The target is a peptidase C51 domain-containing protein from an unclassified Mesorhizobium, possibly just one domain of it.

Target sequence: MYMDGEEGPEWLWCAGFSFFILYQASYLLKQKAPMKSAVGVDTVVDRAKAAGNFLSEKDAKTTAGKARIRPGSFFLVRANPSHWSHMGIVSDAGDTTFNTCEGNSNDNGSSNGYEALERVRNYAGKDFVVWS

Starting binder sequence: LAGVMKIIIKYIRKYPKEFRKFFKRLGKKYKKGMSDKEMEKFTKEFDKLRKKVDKKDPKLKKEFERKVEEDKAAQ

Co-folded model of the target and the binder:
Amino acid sequence: MYMDGEEGPEWLWCAGFSFFILYQASYLLKQKAPMKSAVGVDTVVDRAKAAGNFLSEKDAKTTAGKARIRPGSFFLVRANPSHWSHMGIVSDAGDTTFNTCEGNSNDNGSSNGYEALERVRNYAGKDFVVWS
Amino acid sequence: LAGVMKIIIKYIRKYPKEFRKFFKRLGKKYKKGMSDKEMEKFTKEFDKLRKKVDKKDPKLKKEFERKVEEDKAAQ
Repeated sequence: MYMDGEEGPEWLWCAGFSFFILYQASYLLKQKAPMKSAVGVDTVVDRAKAAGNFLSEKDAKTTAGKARIRPGSFFLVRANPSHWSHMGIVSDAGDTTFNTCEGNSNDNGSSNGYEALERVRNYAGKDFVVWS
Repeated sequence: LAGVMKIIIKYIRKYPKEFRKFFKRLGKKYKKGMSDKEMEKFTKEFDKLRKKVDKKDPKLKKEFERKVEEDKAAQ
């Protein structure tokens, strides 16, 4: 049921952080956000596939697919073939790794810990949403 | 789009205390369900907070303005 953790809920909002950044940038550029926000990462995948914006891990490892992963793309962490457990924003895509900016999803959870985290991640187990 | 997304993230990283309560409120509301209209209200609130940071950091303000103009020109 509950518990206590008064610091807790920020770890659940990886999608909310990613879409906020997308909407904020779209607002500043006076354009429509390229994808409607969603609560669940699996819904993001469904929307990306329907729109032709989903880029699989296999395709991301090809030269042509990797070129589509521009700063601002979403990355998606695949837990199993039908479920994605986390997402965030690609800040730079390299040959074997990519840099990210992510909402804090599961951390020490201090009252001062909810900022954009930068990480370096490999392509294994990752899929992408591309805006081009 | 990419340049503006990057500079927004730079504000958040450089001034984490200034945005912490904002993101806590946003996260709680997002968890309960949020319409696009409600998200637009949060974008406006963020922009007000960003402008307060601009008073402390005129160099970051200039970089922000440049990134916005660059991305608009690329549309």

All structures and effects on binding described here are computed predictions, not measurements.

## Mutant 1: M39W

What happens when M39W puts a larger side chain in helix 3 of the binder?

The calculation has no clear preference, so the starting design remains the reference, the best design so far. Methionine already touches target F20 and Y23. Tryptophan also reaches target F19 and hydrogen-bonds to target S37, but binder D36 loses its hydrogen bond to target Y23. The gains and losses may cancel.

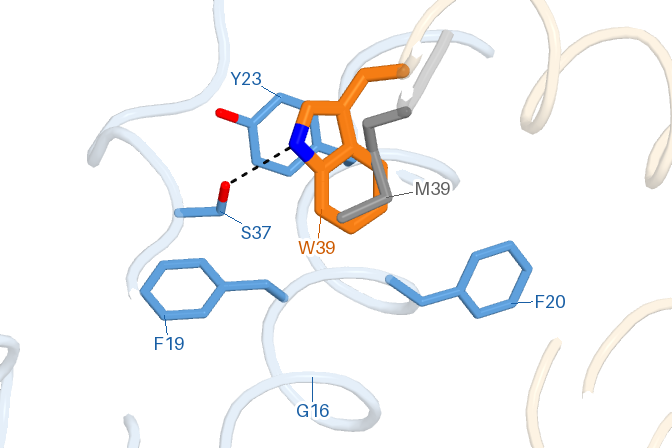
M39W beside target F19, F20, Y23 and S37, with the old side chain gray, the new one orange and target residues blue. Dashes in these pictures mark polar contacts in a single prediction; the text goes by what most predictions agree on, which may be fewer bonds.

## Mutant 2: L1M + Y30F + D36A

How does the binder fare with L1M + Y30F + D36A?

It comes out about level with the reference, which stays. Binder M1 keeps the contacts with target A25 and L29 and adds S26. In helix 2, F30 covers the same patch as tyrosine without bonding to the backbone of target A38, while A36 in helix 3 lets go of target Y23. The lost hydrogen bonds seem dispensable in this combination.

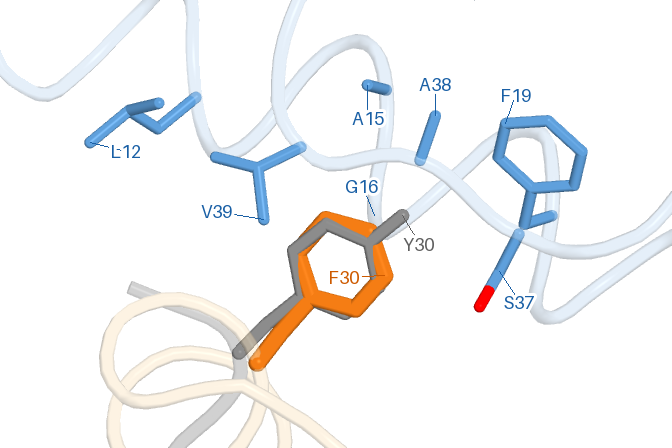
Y30F among target A15, G16, A38 and V39.

## Mutant 3: M5R + I8K + R13D

What do the charge changes of M5R + I8K + R13D do in helix 1?

They are strongly disfavored by the calculation, which can no longer place the binder reliably. In the reference, binder M5 and I8 cover a largely nonpolar target surface including I21, L22, A25 and L28, and binder R13 forms a salt bridge with target E118. Burying charges and setting an acid opposite an acid could both be costly, though their shares cannot be separated.

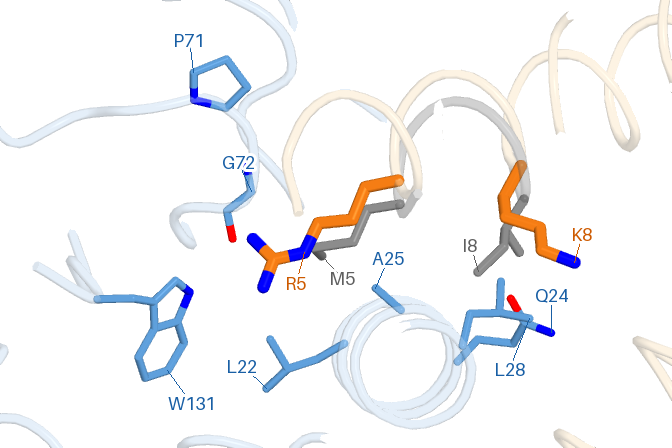
M5R and I8K with target L22, Q24, A25, L28 and G72.

## Mutant 4: V4Y

How does V4Y, an aromatic ring early in helix 1, compare with the reference?

The calculation disfavors it. Tyrosine meets the same target residues as valine, A25, L28 and L29, but binder D71, K72 and Q75 lose their contacts with target L29. The bulkier ring may crowd the binder's C-terminal end away while finding no new partner of its own.

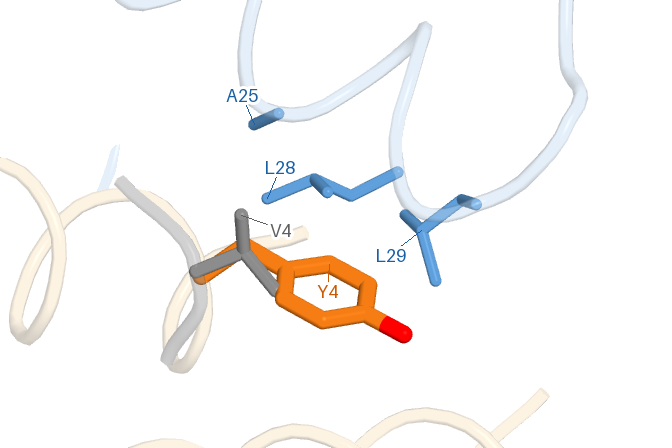
V4Y against target A25, L28 and L29.

## Mutant 5: T43N

Does exchanging a hydroxyl for an amide in helix 3, T43N, matter?

Yes, it is favored and becomes the reference. Threonine hydrogen-bonds to target Q24 only through its backbone, whereas asparagine keeps that bond and also bonds through its side chain. Binder E40 gains contact with target Y27 as well. Amides can both donate and accept hydrogen bonds, which probably makes asparagine a good partner for the target's glutamine.

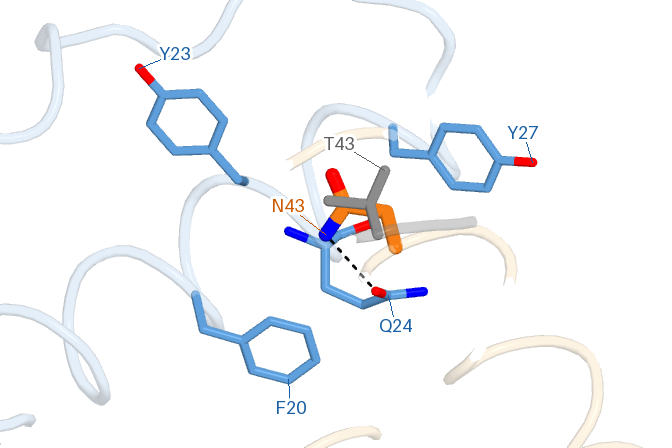
T43N near target Y23, Q24 and Y27.

## Mutant 6: G27V + F46W + D47E

What comes of enlarging side chains in helices 2 and 3 with G27V + F46W + D47E?

The calculation favors the set, and all three join N43 in the reference. Where glycine only grazes the target, V27 rests against target L12, W13 and Y114. Binder W46 keeps phenylalanine's partners, target F20 and Q24, while the longer E47 hydrogen-bonds to target Q24 and touches L28. Closing gaps plausibly helps, but no substitution can be credited alone.

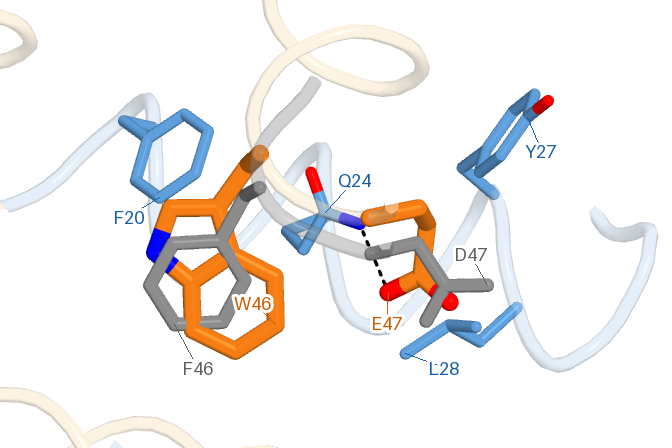
F46W and D47E facing target F20, Q24, Y27 and L28.

## Mutant 7: Y30F + K31E + M39W

Where does Y30F + K31E + M39W stand against the updated reference?

It is neither favored nor disfavored, and is not kept. Binder F30 gains target L12 but gives up S37 and the backbone bond to A38. Binder position 31 touches target L12 with either charge. As before, W39 bonds to target S37 while binder D36 loses its bond to target Y23, again suggesting an even trade.

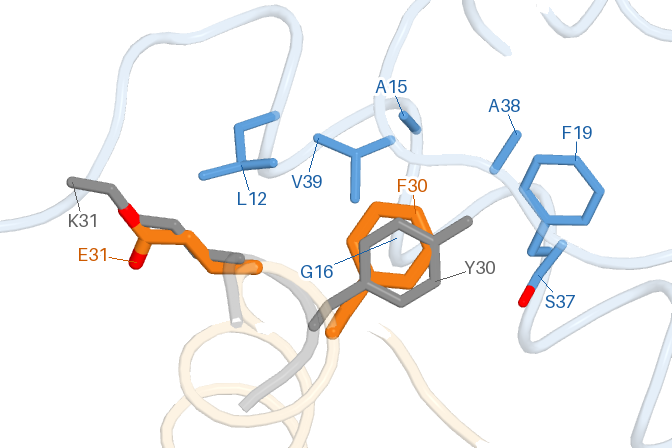
Y30F and K31E around target L12, F19, A38 and V39.

## Mutant 8: R20D + M39W + W46F

What is the effect of R20D + M39W + W46F?

The prediction hardly moves, and the reference holds. In helix 2, R20 forms a salt bridge with target E115 and a hydrogen bond to the backbone of target S111; aspartate loses both and only brushes target Y114. Binder W39 adds target F19 and S37, and F46 retains target F20 and Q24. Gains may be masking a loss.

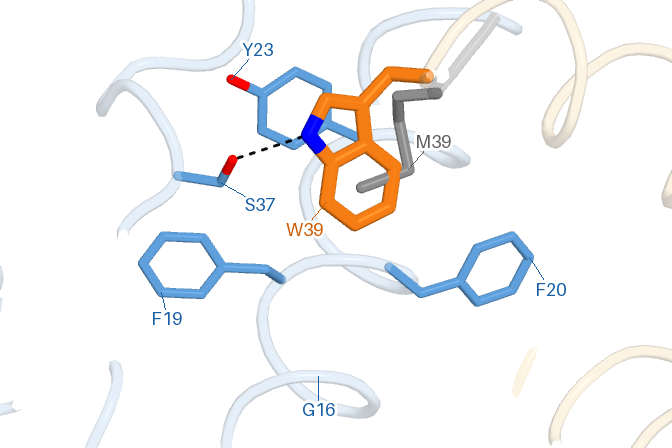
M39W surrounded by target F19, F20, Y23 and S37.

## Mutant 9: R20D

And what does R20D do on its own?

Alone, it is disfavored. Aspartate finds a hydrogen bond to the backbone of target Y114 but forfeits arginine's contacts with target S111, G113 and E115. A short acid probably suits this glutamate-bearing loop less than a long base does. By inference, M39W, W46F or the pair compensates for it in the previous mutant.

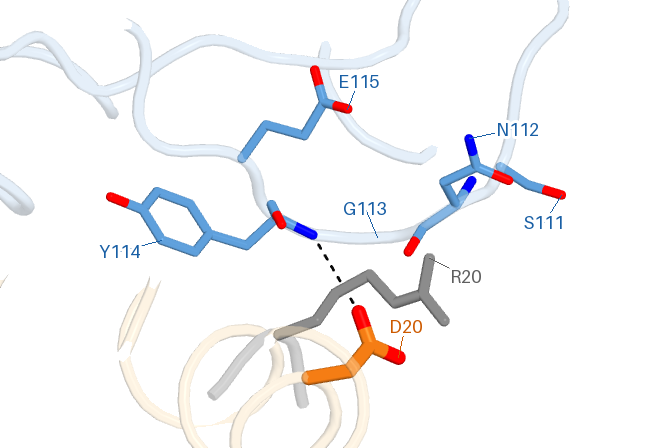
R20D along the target loop from S111 to E115.

## Mutant 10: R13K + R20S + Y30V

How are the smaller side chains of R13K + R20S + Y30V received?

The calculation disfavors them. Binder K13 preserves the salt bridge to target E118, so the other two substitutions are the likelier causes. Binder S20 loses arginine's hold on the target loop, and V30 only skims target V39, vacating the patch around target A15, G16 and F19 that the aromatic ring covers.

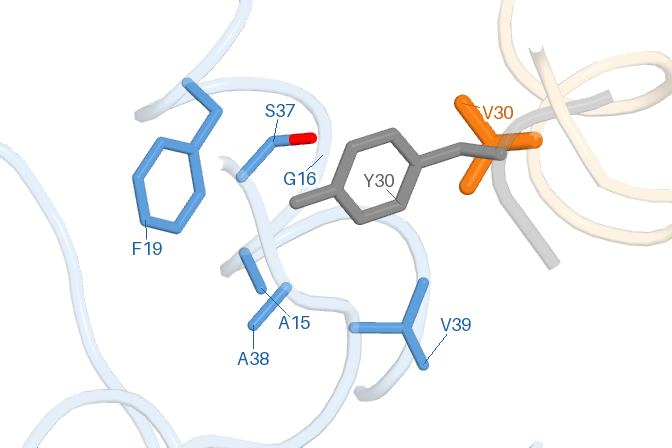
Y30V with target A15, G16, F19, A38 and V39.

## Mutant 11: V4K + M39W + E47W

What follows from V4K + M39W + E47W?

This mutant is heavily disfavored. Binder K4 brings a charge against nonpolar target A25, L28 and L29, and W47 trades the hydrogen bond to target Q24 and contact with L28 for contact with target Y27. Since W39 makes the same contacts as in the neutral mutants, suspicion falls on V4K and E47W, although neither is isolated.

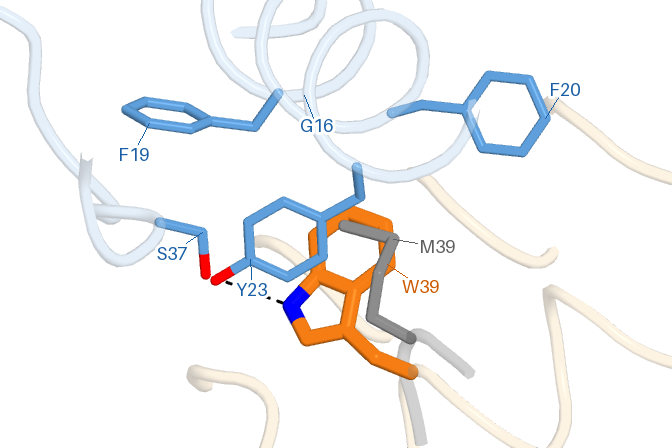
M39W next to target G16, F19, F20, Y23 and S37.

## Mutant 12: R20E + W46F + E47D

Does R20E + W46F + E47D shift the prediction?

It does, and the mutant is disfavored. Binder E20 cannot replace arginine's salt bridge to target E115 and makes little contact with that loop. Binder D47 keeps its charge but appears too short to bond to target Q24, while F46 keeps the same partners as tryptophan. The lost polar interactions are a plausible explanation.

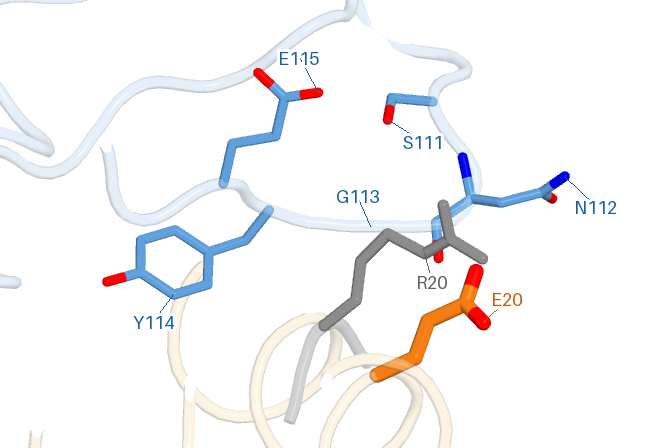
R20E by target S111, N112, G113 and E115.

## Mutant 13: K6M + Y30F + D71E

What does the calculation make of K6M + Y30F + D71E, spread over helices 1, 2 and 4?

It favors the combination, which becomes the reference. Binder position 6 moves from target P71 to S91, F30 gains target L12 while losing the bond to A38, and E71 stays against target L29. Binder M5 and I9 pick up target I89 and F17, respectively, though other contacts lapse. Helix 1 may sit better, but the contacts single out no cause, and Y30F also appears in neutral mutants.

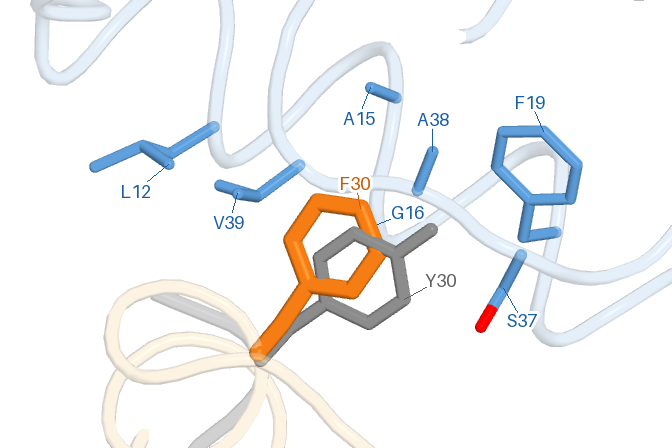
Y30F amid target L12, A15, G16, F19, A38 and V39.

## Mutant 14: I8K + R20K + L26M

How does I8K + R20K + L26M measure up?

It is disfavored by a wide margin. Binder K8 loses isoleucine's contacts with target A25 and L28 and puts a charge beside target F20 and I21. Binder K20 stays positive but lacks arginine's bonds to the backbone of target S111 and G113, and M26 loses target G16. Both mutants containing I8K fare very poorly, which suggests without proving that this position needs a nonpolar residue.

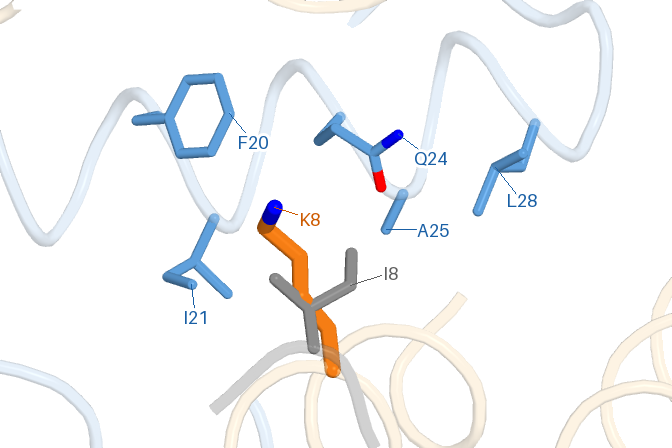
I8K against target F20, I21, Q24, A25 and L28.

## Mutant 15: A2G + F23V + M39Q

What results from A2G + F23V + M39Q?

The calculation is essentially indifferent, and the reference is unchanged. Binder G2 has only a faint contact with target P71, and both V23 and Q39 lose target F20. Valine still meets target W13 and Y114, and glutamine still meets target Y23. The losses may be tolerable because binder F22, L26 and W46 also cover target F20.

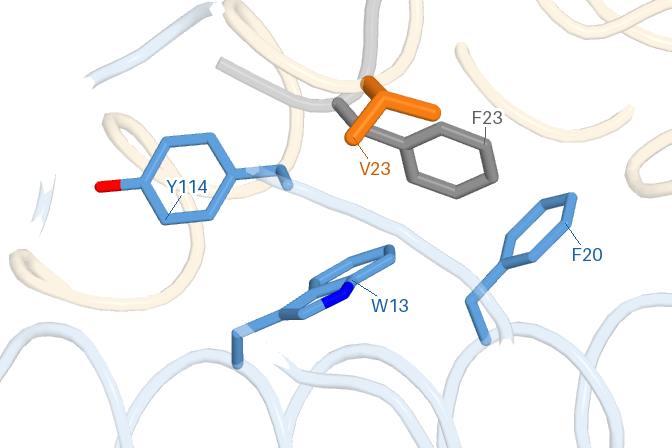
F23V near target W13, F20 and Y114.

## Mutant 16: M5Y + M6S + R13M

How does reworking helix 1 with M5Y + M6S + R13M turn out?

The set is disfavored and is not kept. Binder Y5 reaches target P71 and W131 but loses I89, and S6 gives up target S91. Binder M13 still lies against target E118 but cannot form a salt bridge. Neighboring binder L1 and V4 also shed contacts, so crowding by the ring may add to the cost of the missing charge.

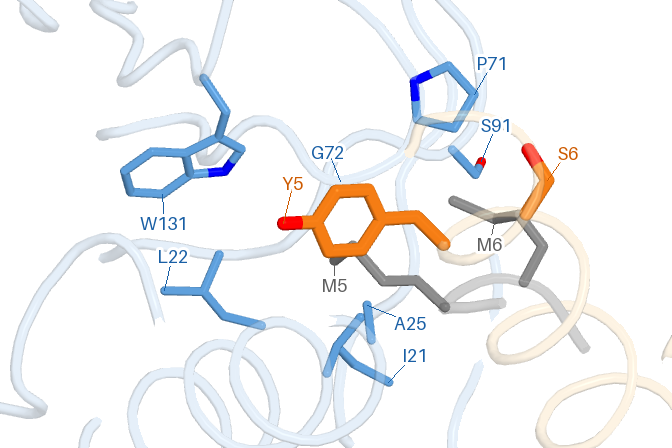
M5Y and M6S with target I21, L22, P71, S91 and W131.

## What the predictions favor

The best design overall is mutant 13, which the calculation strongly favors over the start. It carries K6M + G27V + Y30F + T43N + F46W + D47E + D71E.

Final binder sequence: LAGVMMIIIKYIRKYPKEFRKFFKRLVKKFKKGMSDKEMEKFNKEWEKLRKKVDKKDPKLKKEFERKVEEEKAAQ

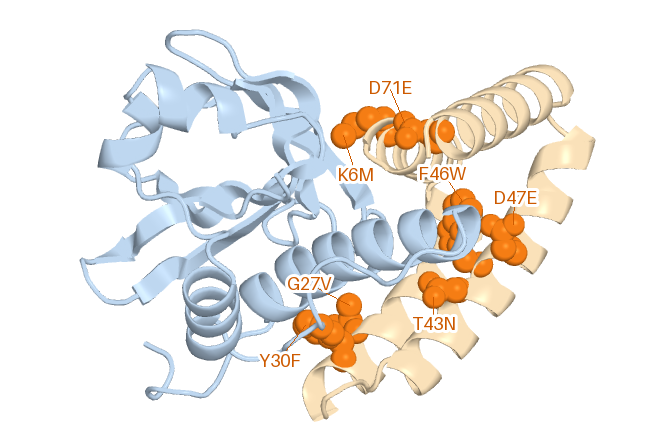
The final complex, with the target pale blue, the binder pale orange and the side chains that differ from the start as orange spheres.

The predictions favor a binder that covers the target's helical surface from L12 to L29 with mostly nonpolar side chains. Binder V4, M5, I8 and I9 supply aliphatic groups around target I21, A25 and L28, while binder F22, L26 and W46 surround target F20. The best design also has valine at binder position 27 against target W13 and Y114, and an aromatic ring at position 30, where a hydroxyl appears optional.

Among polar contacts, the predictions favor asparagine at binder position 43, the only gain traced to a single substitution, and apparently glutamate at 47, both bonding to target Q24. They also point to a positive residue at binder position 13 for target E118, and to arginine at 20 for the target's S111 to E115 loop. Binder position 39 seems permissive, and extra contacts there bring no clear gain alone.

The changes to avoid, judging partly from combined substitutions, are charges at binder positions 4, 5 and 8, tyrosine at 4 or 5, loss of the positive charge at 13, an acid at 20, a small side chain at 30, and a shorter or much bulkier residue at 47.